The target was a DUF4935 domain-containing protein from Cyanophyceae, possibly represented here by a single domain. Its site combined a helical face, exposed strand edges and the loops around them. The binder was a 92-residue miniprotein.

Target sequence: MNIYVETNFVLELVFQQEQFASCEQILQLCEAGQAQMIIPAYSLAEPHEKLTRQAKSRRDLQQILNNELRQLARTASYTTRINSIRDIESLLVQSSGEERQRFVDYRERFLKSAEVIALTVNILSEAANMKILTI

Starting binder: GISAADLLRIVLAILEAQLASSGGSDSEVIKALIKLVKKAIDEVEEDDDDDDVEVTVVFSKTKKGGLVITLRFRNKKDDDDSGFYIIIIMNN

In silico complex, binder last:
Amino acid sequence: MNIYVETNFVLELVFQQEQFASCEQILQLCEAGQAQMIIPAYSLAEPHEKLTRQAKSRRDLQQILNNELRQLARTASYTTRINSIRDIESLLVQSSGEERQRFVDYRERFLKSAEVIALTVNILSEAANMKILTI
Amino acid sequence: GISAADLLRIVLAILEAQLASSGGSDSEVIKALIKLVKKAIDEVEEDDDDDDVEVTVVFSKTKKGGLVITLRFRNKKDDDDSGFYIIIIMNN
Repeated sequence: MNIYVETNFVLELVFQQEQFASCEQILQLCEAGQAQMIIPAYSLAEPHEKLTRQAKSRRDLQQILNNELRQLARTASYTTRINSIRDIESLLVQSSGEERQRFVDYRERFLKSAEVIALTVNILSEAANMKILTI
Repeated sequence: GISAADLLRIVLAILEAQLASSGGSDSEVIKALIKLVKKAIDEVEEDDDDDDVEVTVVFSKTKKGGLVITLRFRNKKDDDDSGFYIIIIMNN
């Protein structure tokens, strides 16, 4: 059995989203040789670019929040409420570092266990008889 | 009409039939795929008033007659993401 995956399968693992447990189990079974995982080379590169853009967005938001919190901190009655906003700011910074480390670790696991292909042309030509049912 | 859950139940029935005929090392992978599809059915059925979930199921064959199942889950509210995509290629 061959299982083809792409960038969003990698991102599901990196972001630990709703299908994370199933995707992790499928990857582990492929690592054990129970099926052959196939992944295009660009799917091991694209997550880095998405993580980089997301980190920039979070840093820009952090700067805006920091400027506003500095203004609000001049009012003593806001000090306690500012502390919960600082927790959100810390999460924005820390989450990017965690996600990058998870991507590095998952990329290594894919490189060791999956067949990395240069293009997806074979899958596209096999899909020529596709019927799409959309709800 | 055909609902997203109905399409996923067709995939589930195919995977369960494949599991029943499996005598080999790929049975655990088929069980993991069944769990993935069951979770997707549960998610689709719990969201009654949300039209932002799109499920695409495509059935095709390889030149050697192997079954190919393409699954795509897409959240219409997600502005920059194409959604979750997996292709299962069963050998003949």

All structures and binding effects described here were inferred by computation, and none was observed in an experiment. Each step applied one or more swaps to the reference, meaning the best binder up to that point. The first reference was the starting design, which could not be placed reliably on the target.

The first step was Ala40Met, in the binder's second helix, where the alanine had no contacts that could be assigned. Per the model, the swap probably boosted affinity for the target. The binder now took a defined position, with Met40 lightly touching the target's Gln19. So faint a contact hardly explained the gain, although the longer side chain may have helped the helix settle. This variant became the reference.

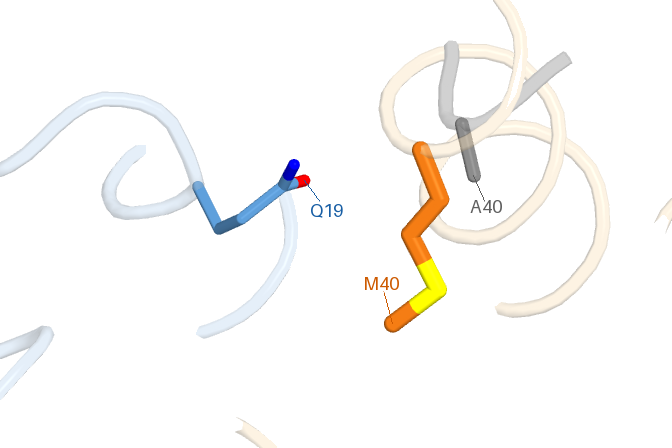
Ala40Met near the target's Gln19, with the old side chain in gray, the new one in orange and target residues in blue. In every panel, a dashed line is a polar contact in that particular model; the text goes by what most predictions agree on, which may be fewer bonds.

Next came Lys35Ile+Phe84Tyr. Lys35, in the second helix, had grazed the target's Ser22 and Gln25, while Phe84, in the third strand, had packed against its Phe9, Glu12 and Cys23. The variant was thought to leave the binder far less able to bind, and no dependable arrangement of the complex remained. Tyrosine's hydroxyl may have been hard to accommodate where the ring was enclosed, or isoleucine may have suited its polar neighbors poorly. The two effects could not be separated.

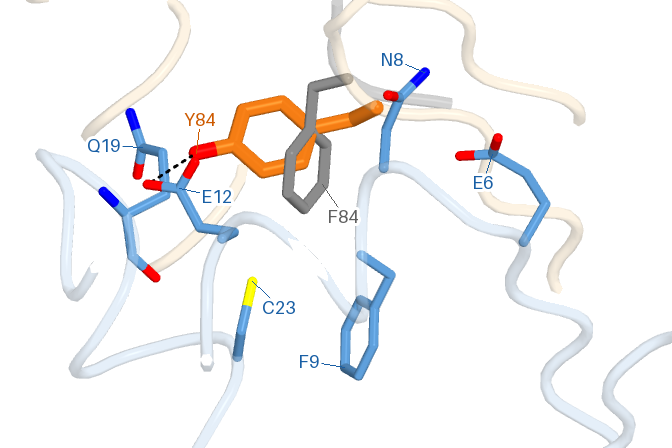
Phe84Tyr among the target's Asn8, Phe9, Glu12, Gln19 and Cys23.

In Ala4Leu+Leu36Ala, one side chain grew and another shrank. Ala4, in the first helix, had just reached the target's Ile135, and Leu36, in the second, had rested on its Gln19, Ser22 and Ile26. Predicted binding deteriorated sharply, and the binder lost its defined position. Cutting leucine back to alanine plausibly left a hollow between the helices of the two proteins, but the swap at position 4 may have shared the blame.

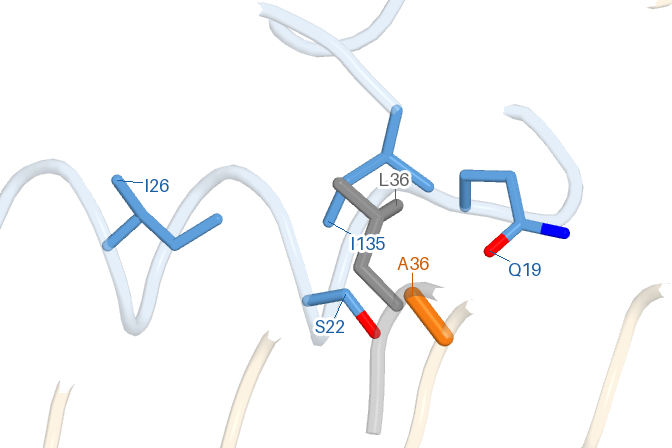
Leu36Ala with the target's Gln19, Ser22, Ile26 and Ile135.

Ala4Leu+Ser60Met paired the same first-helix swap with one in the first strand, where Ser60 had brushed the target's Ala127. Binding-wise, the variant was predicted to be impaired, again with no reliable placement. Both swaps added bulk where small residues had sat close to the target, so crowding at either position was a possible cause.

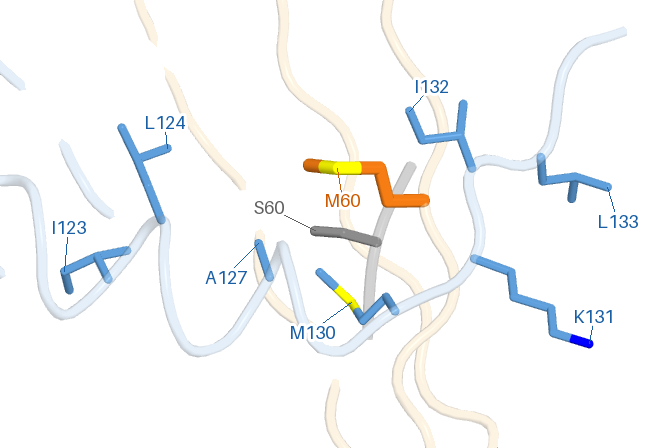
Ser60Met beside the target's Ala127 and Met130 to Leu133.

Val55Asn altered a first-strand residue whose backbone had hydrogen-bonded to that of the target's Ile135. The model indicated a worse binder. Asn55 held no lasting contact, and the binder's Ile2, Leu7 and Val29 came away from the target's Ile135, Leu133 and Met1, respectively. New backbone hydrogen bonds from the binder's Glu28 and Val29 to the target's Gln34 did not compensate. Asparagine favors strands less than valine does, so a loosened strand may have let the binder shift.

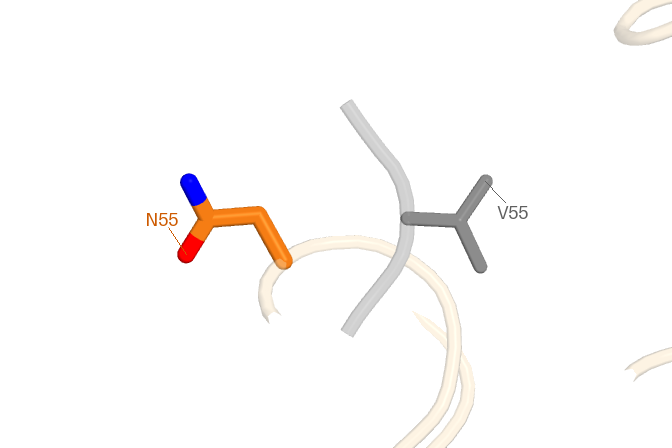
Val55Asn, with the old binder laid onto the new pose and no target residue near enough to be drawn.

Phe59Leu+Ile89Val trimmed two strand residues. Phe59 had skimmed the target's Asn129, Met130 and Lys131. Ile89, in the third strand, had paired backbone to backbone with the target's Asn2 and packed on Asn2 and Ile123. Adding these swaps was expected to make binding tighter. Leu59 lay lightly against the target's Met130, Lys131 and Leu133, while Val89 kept the backbone bond and now packed on its Tyr4. The binder's Glu28 no longer packed on the target's Leu29. Smaller hydrophobic side chains may have let the strands seat more comfortably, though neither swap could be credited alone. Both were carried into the new reference.

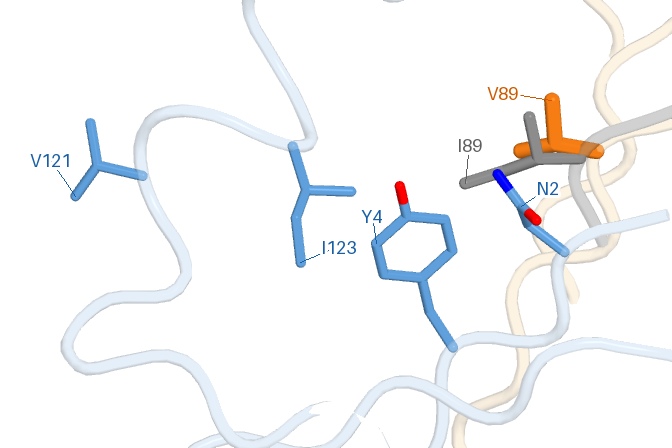
Ile89Val with the target's Asn2, Tyr4, Val121 and Ile123.

The following step was Ser25Ile+Lys61Arg. Ser25, in the second helix, had made glancing contact with the target's Gln34, as had Lys61, in the first strand, with its Glu126 and Met130. Per the model, the pair probably lowered affinity. Arg61 formed a backbone hydrogen bond with the target's Ala128, but Ile25 found no steady partner. Serine often stabilizes the beginning of a helix, and losing it may have outweighed the new bond, though the arginine could also have been responsible.

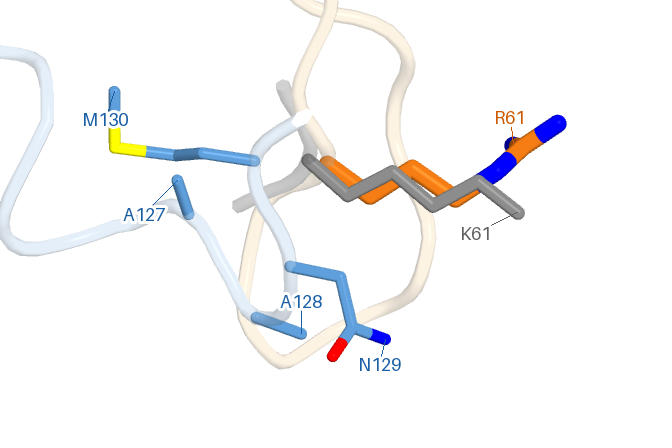
Lys61Arg beside the target's Ala127 to Met130.

Asn91Ser changed a loop residue near the binder's C-terminus that had only grazed the target's Met1. The variant was thought to be about as able to bind as the reference. Serine made the same faint contact, while the binder's Ile2 lost its packing on the target's Ile135. One small polar residue apparently served as well as another at this edge, and the reference kept Asn91.

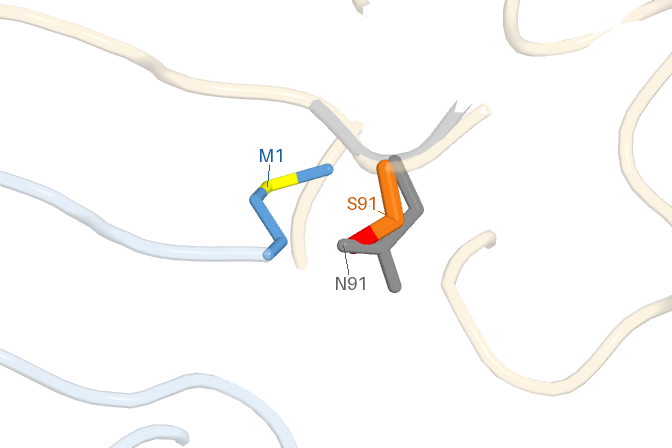
Asn91Ser next to the target's Met1.

Leu33Pro replaced a second-helix residue that had packed on the target's Ile3 and Ile26. Modelled binding deteriorated severely, and the complex could no longer be placed with confidence. Proline lacks the amide hydrogen that a helix needs for its backbone bonding, so it probably distorted the helix as well as removing a good hydrophobic contact.

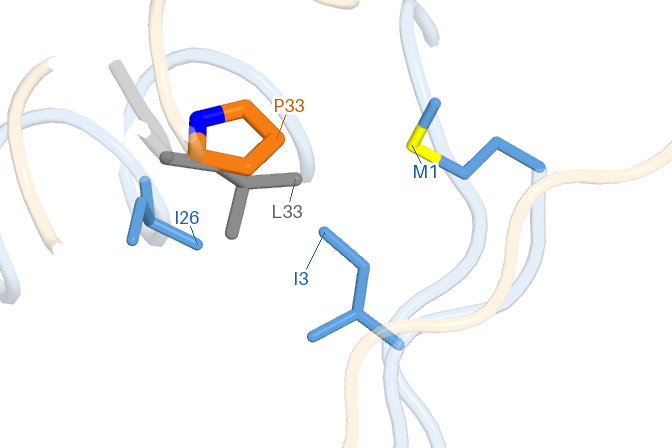
Leu33Pro, with the variant laid onto the earlier design's pose beside the target's Met1, Ile3 and Ile26.

One turn earlier in that helix came Val29Trp. The valine had nestled among the target's Met1, Leu29, Gln34 and Ala35. Binding-wise, the variant was computed to be greatly impaired, with no settled position on the target. A recess that suited valine was probably too small for tryptophan's double ring, however hydrophobic that ring was.

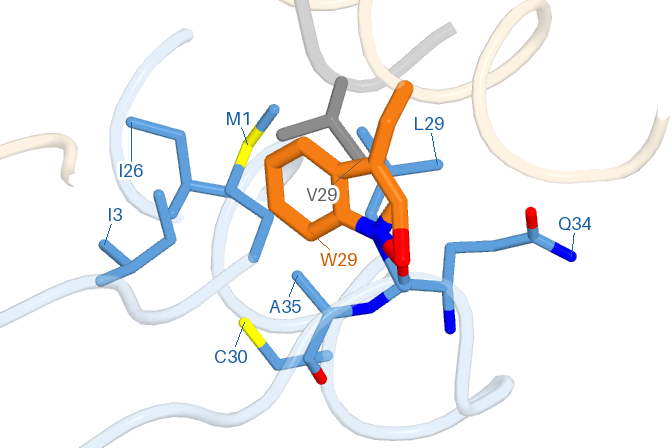
Val29Trp among the target's Met1, Ile3, Ile26, Leu29, Gln34 and Ala35.

Ile10Pro+Glu28Val involved both helices. Ile10, in the first, had made no persistent contact with the target, and Glu28, in the second, had brushed its Leu29 and Gln34. The prediction was a worse binder. Val28 did pack on the target's Leu29, while Pro10 remained out of contact. The proline may have cost more by disturbing the binder's fold than the valine gained, although neither was tested alone.

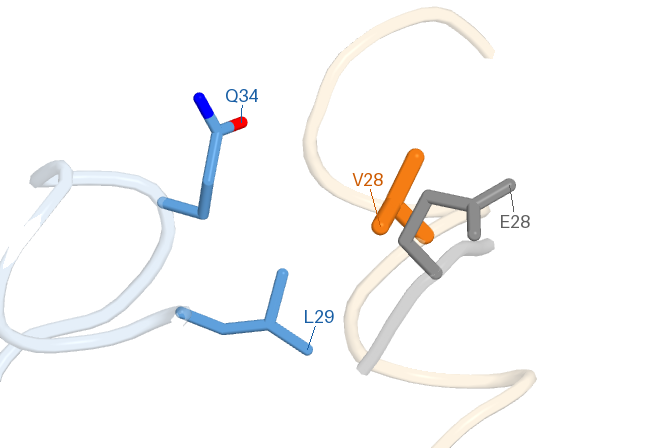
Glu28Val near the target's Leu29 and Gln34.

Ala32Lys+Gly83Val enlarged two small residues. Ala32, in the second helix, had packed on the target's Gln25, and Gly83, in the loop before the third strand, had hydrogen-bonded through its backbone to the target's Asn8. Adding the swaps was expected to make binding much weaker, and no trustworthy pose emerged. Lysine may have been too long for the gap between the helices, or valine may have prevented a backbone bend that glycine allowed.

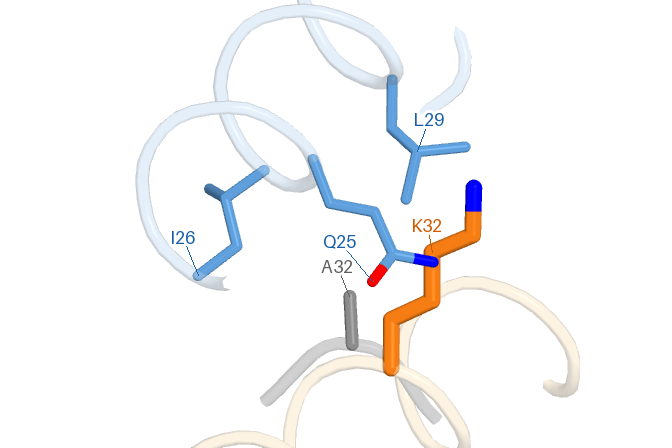
Ala32Lys, with the variant laid onto the earlier design's pose beside the target's Gln25, Ile26 and Leu29.

Lys35Gly+Leu59Tyr revisited two positions. Lys35 had lightly touched the target's Ser22 and Gln25, and Leu59 its Met130, Lys131 and Leu133. Per the model, this combination probably reduced affinity. Gly35 still grazed the target's Ser22, Tyr59 grazed its Lys131 and Leu133, and the binder's Ser82 gained a backbone hydrogen bond to its Asn8. These modest changes did not explain the loss. Glycine may have weakened the helix, or an aromatic ring may have fitted position 59 less well than leucine.

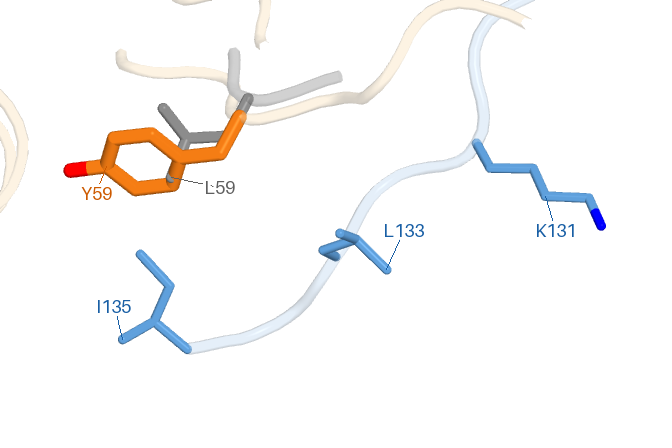
Leu59Tyr with the target's Lys131, Leu133 and Ile135.

Lys39Tyr replaced a second-helix lysine that had formed a salt bridge with the target's Glu18 and packed on its Gln19. The variant was thought to leave the binder much less able to bind. Tyr39 packed on both residues and hydrogen-bonded to the backbone of Glu18, but the salt bridge was gone, as was the packing of the binder's Ile2 on the target's Ile135. The rigid ring may have been too bulky beside this polar loop, nudging the binder out of its best fit.

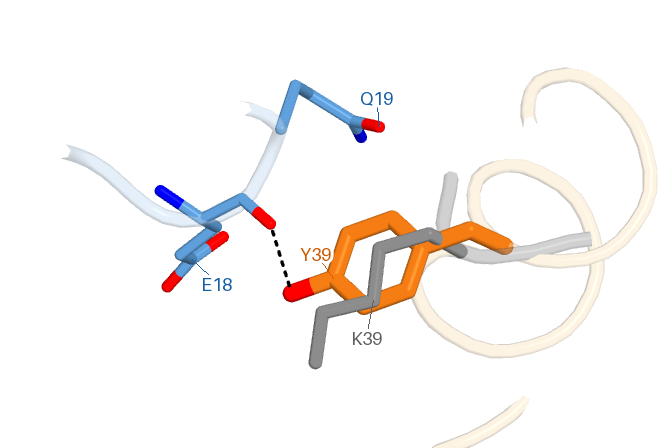
Lys39Tyr against the target's Glu18 and Gln19.

Ala4Val was tried alone, at the first-helix position that just reached the target's Ile135. Predicted binding deteriorated. Valine made the same marginal contact, so the interface offered no clear explanation. Valine is less suited to helices than alanine, but since both Leu4 variants had also fared badly, a general preference for a small residue here was plausible.

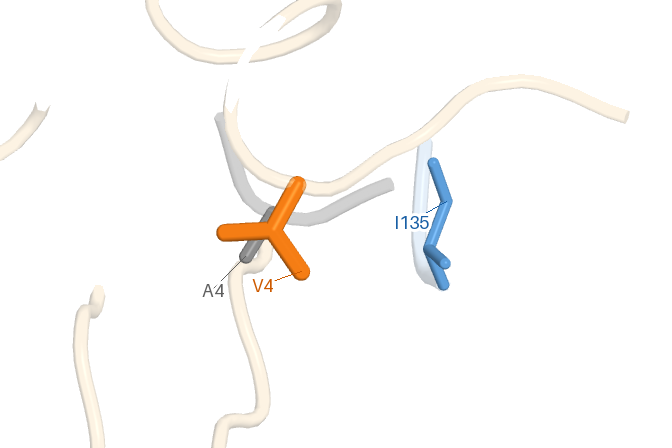
Ala4Val near the target's Ile135.

Lys39Ser+Tyr85Thr shortened two side chains. Lys39 had held its salt bridge to the target's Glu18 and its packing on Gln19, while Tyr85, in the third strand, had packed on the target's Glu6 and bonded to it through the backbone. Binding-wise, the variant was predicted to be greatly improved. Ser39 hydrogen-bonded to the target's Gln19 and Thr85 kept both kinds of contact with Glu6, although the binder's Gly83 lost its bond to the target's Asn8. Compact serine may have fitted where tyrosine had not, and threonine suits a strand well, but their contributions could not be separated. The salt bridge, at least, appeared dispensable in this combination. The variant became the reference.

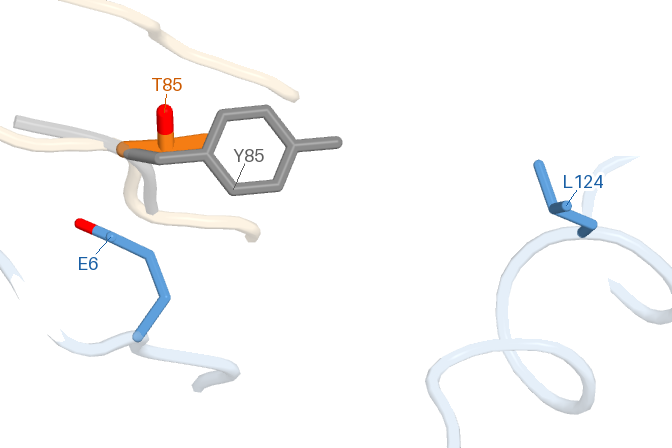
Tyr85Thr with the target's Glu6 and Leu124.

That reference was the best design overall, carrying Lys39Ser+Ala40Met+Phe59Leu+Tyr85Thr+Ile89Val. It was predicted to bind far better than the start, through a confidently modelled interface.

Final binder: GISAADLLRIVLAILEAQLASSGGSDSEVIKALIKLVKSMIDEVEEDDDDDDVEVTVVLSKTKKGGLVITLRFRNKKDDDDSGFTIIIVMNN

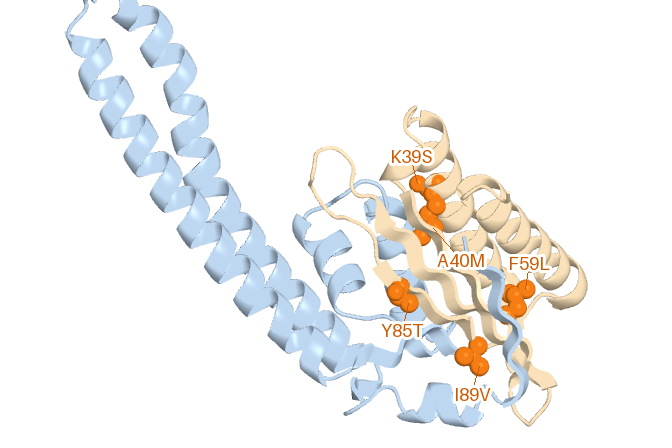
The whole final complex, with the target in pale blue, the binder in pale orange and the side chains that differ from the start as orange spheres.

Taken together, the predictions favored a binder that laid a helix against the target's helical face and paired its strands with the target's strand edges. Along the helix, they favored compact Val29 in the recess by the target's Met1 and Leu29, small Ala32 against its Gln25, and Leu33 and Leu36 over its Ile26. Near the target's polar loop, the best design placed Ser39 against Gln19, with the binder's Met40 alongside. The binder's Glu43 and Glu46 lay near the like-charged target residue Glu18, a possible repulsion that went untested.

In the strands, the predictions favored backbone hydrogen bonds supported by moderately sized, strand-forming side chains. The binder's Thr85, Ile87 and Val89 bonded to the target's Glu6, Tyr4 and Asn2, respectively, and its Leu59 to the target's Lys131, while its Phe84 set a nonpolar ring against the target's Phe9 and Cys23. The models argued against large rings at binder positions 29 and 39, added bulk at position 4, asparagine in place of Val55, and proline within the binding helix. Throughout, close fit and an undisturbed backbone appeared to matter more than added contacts.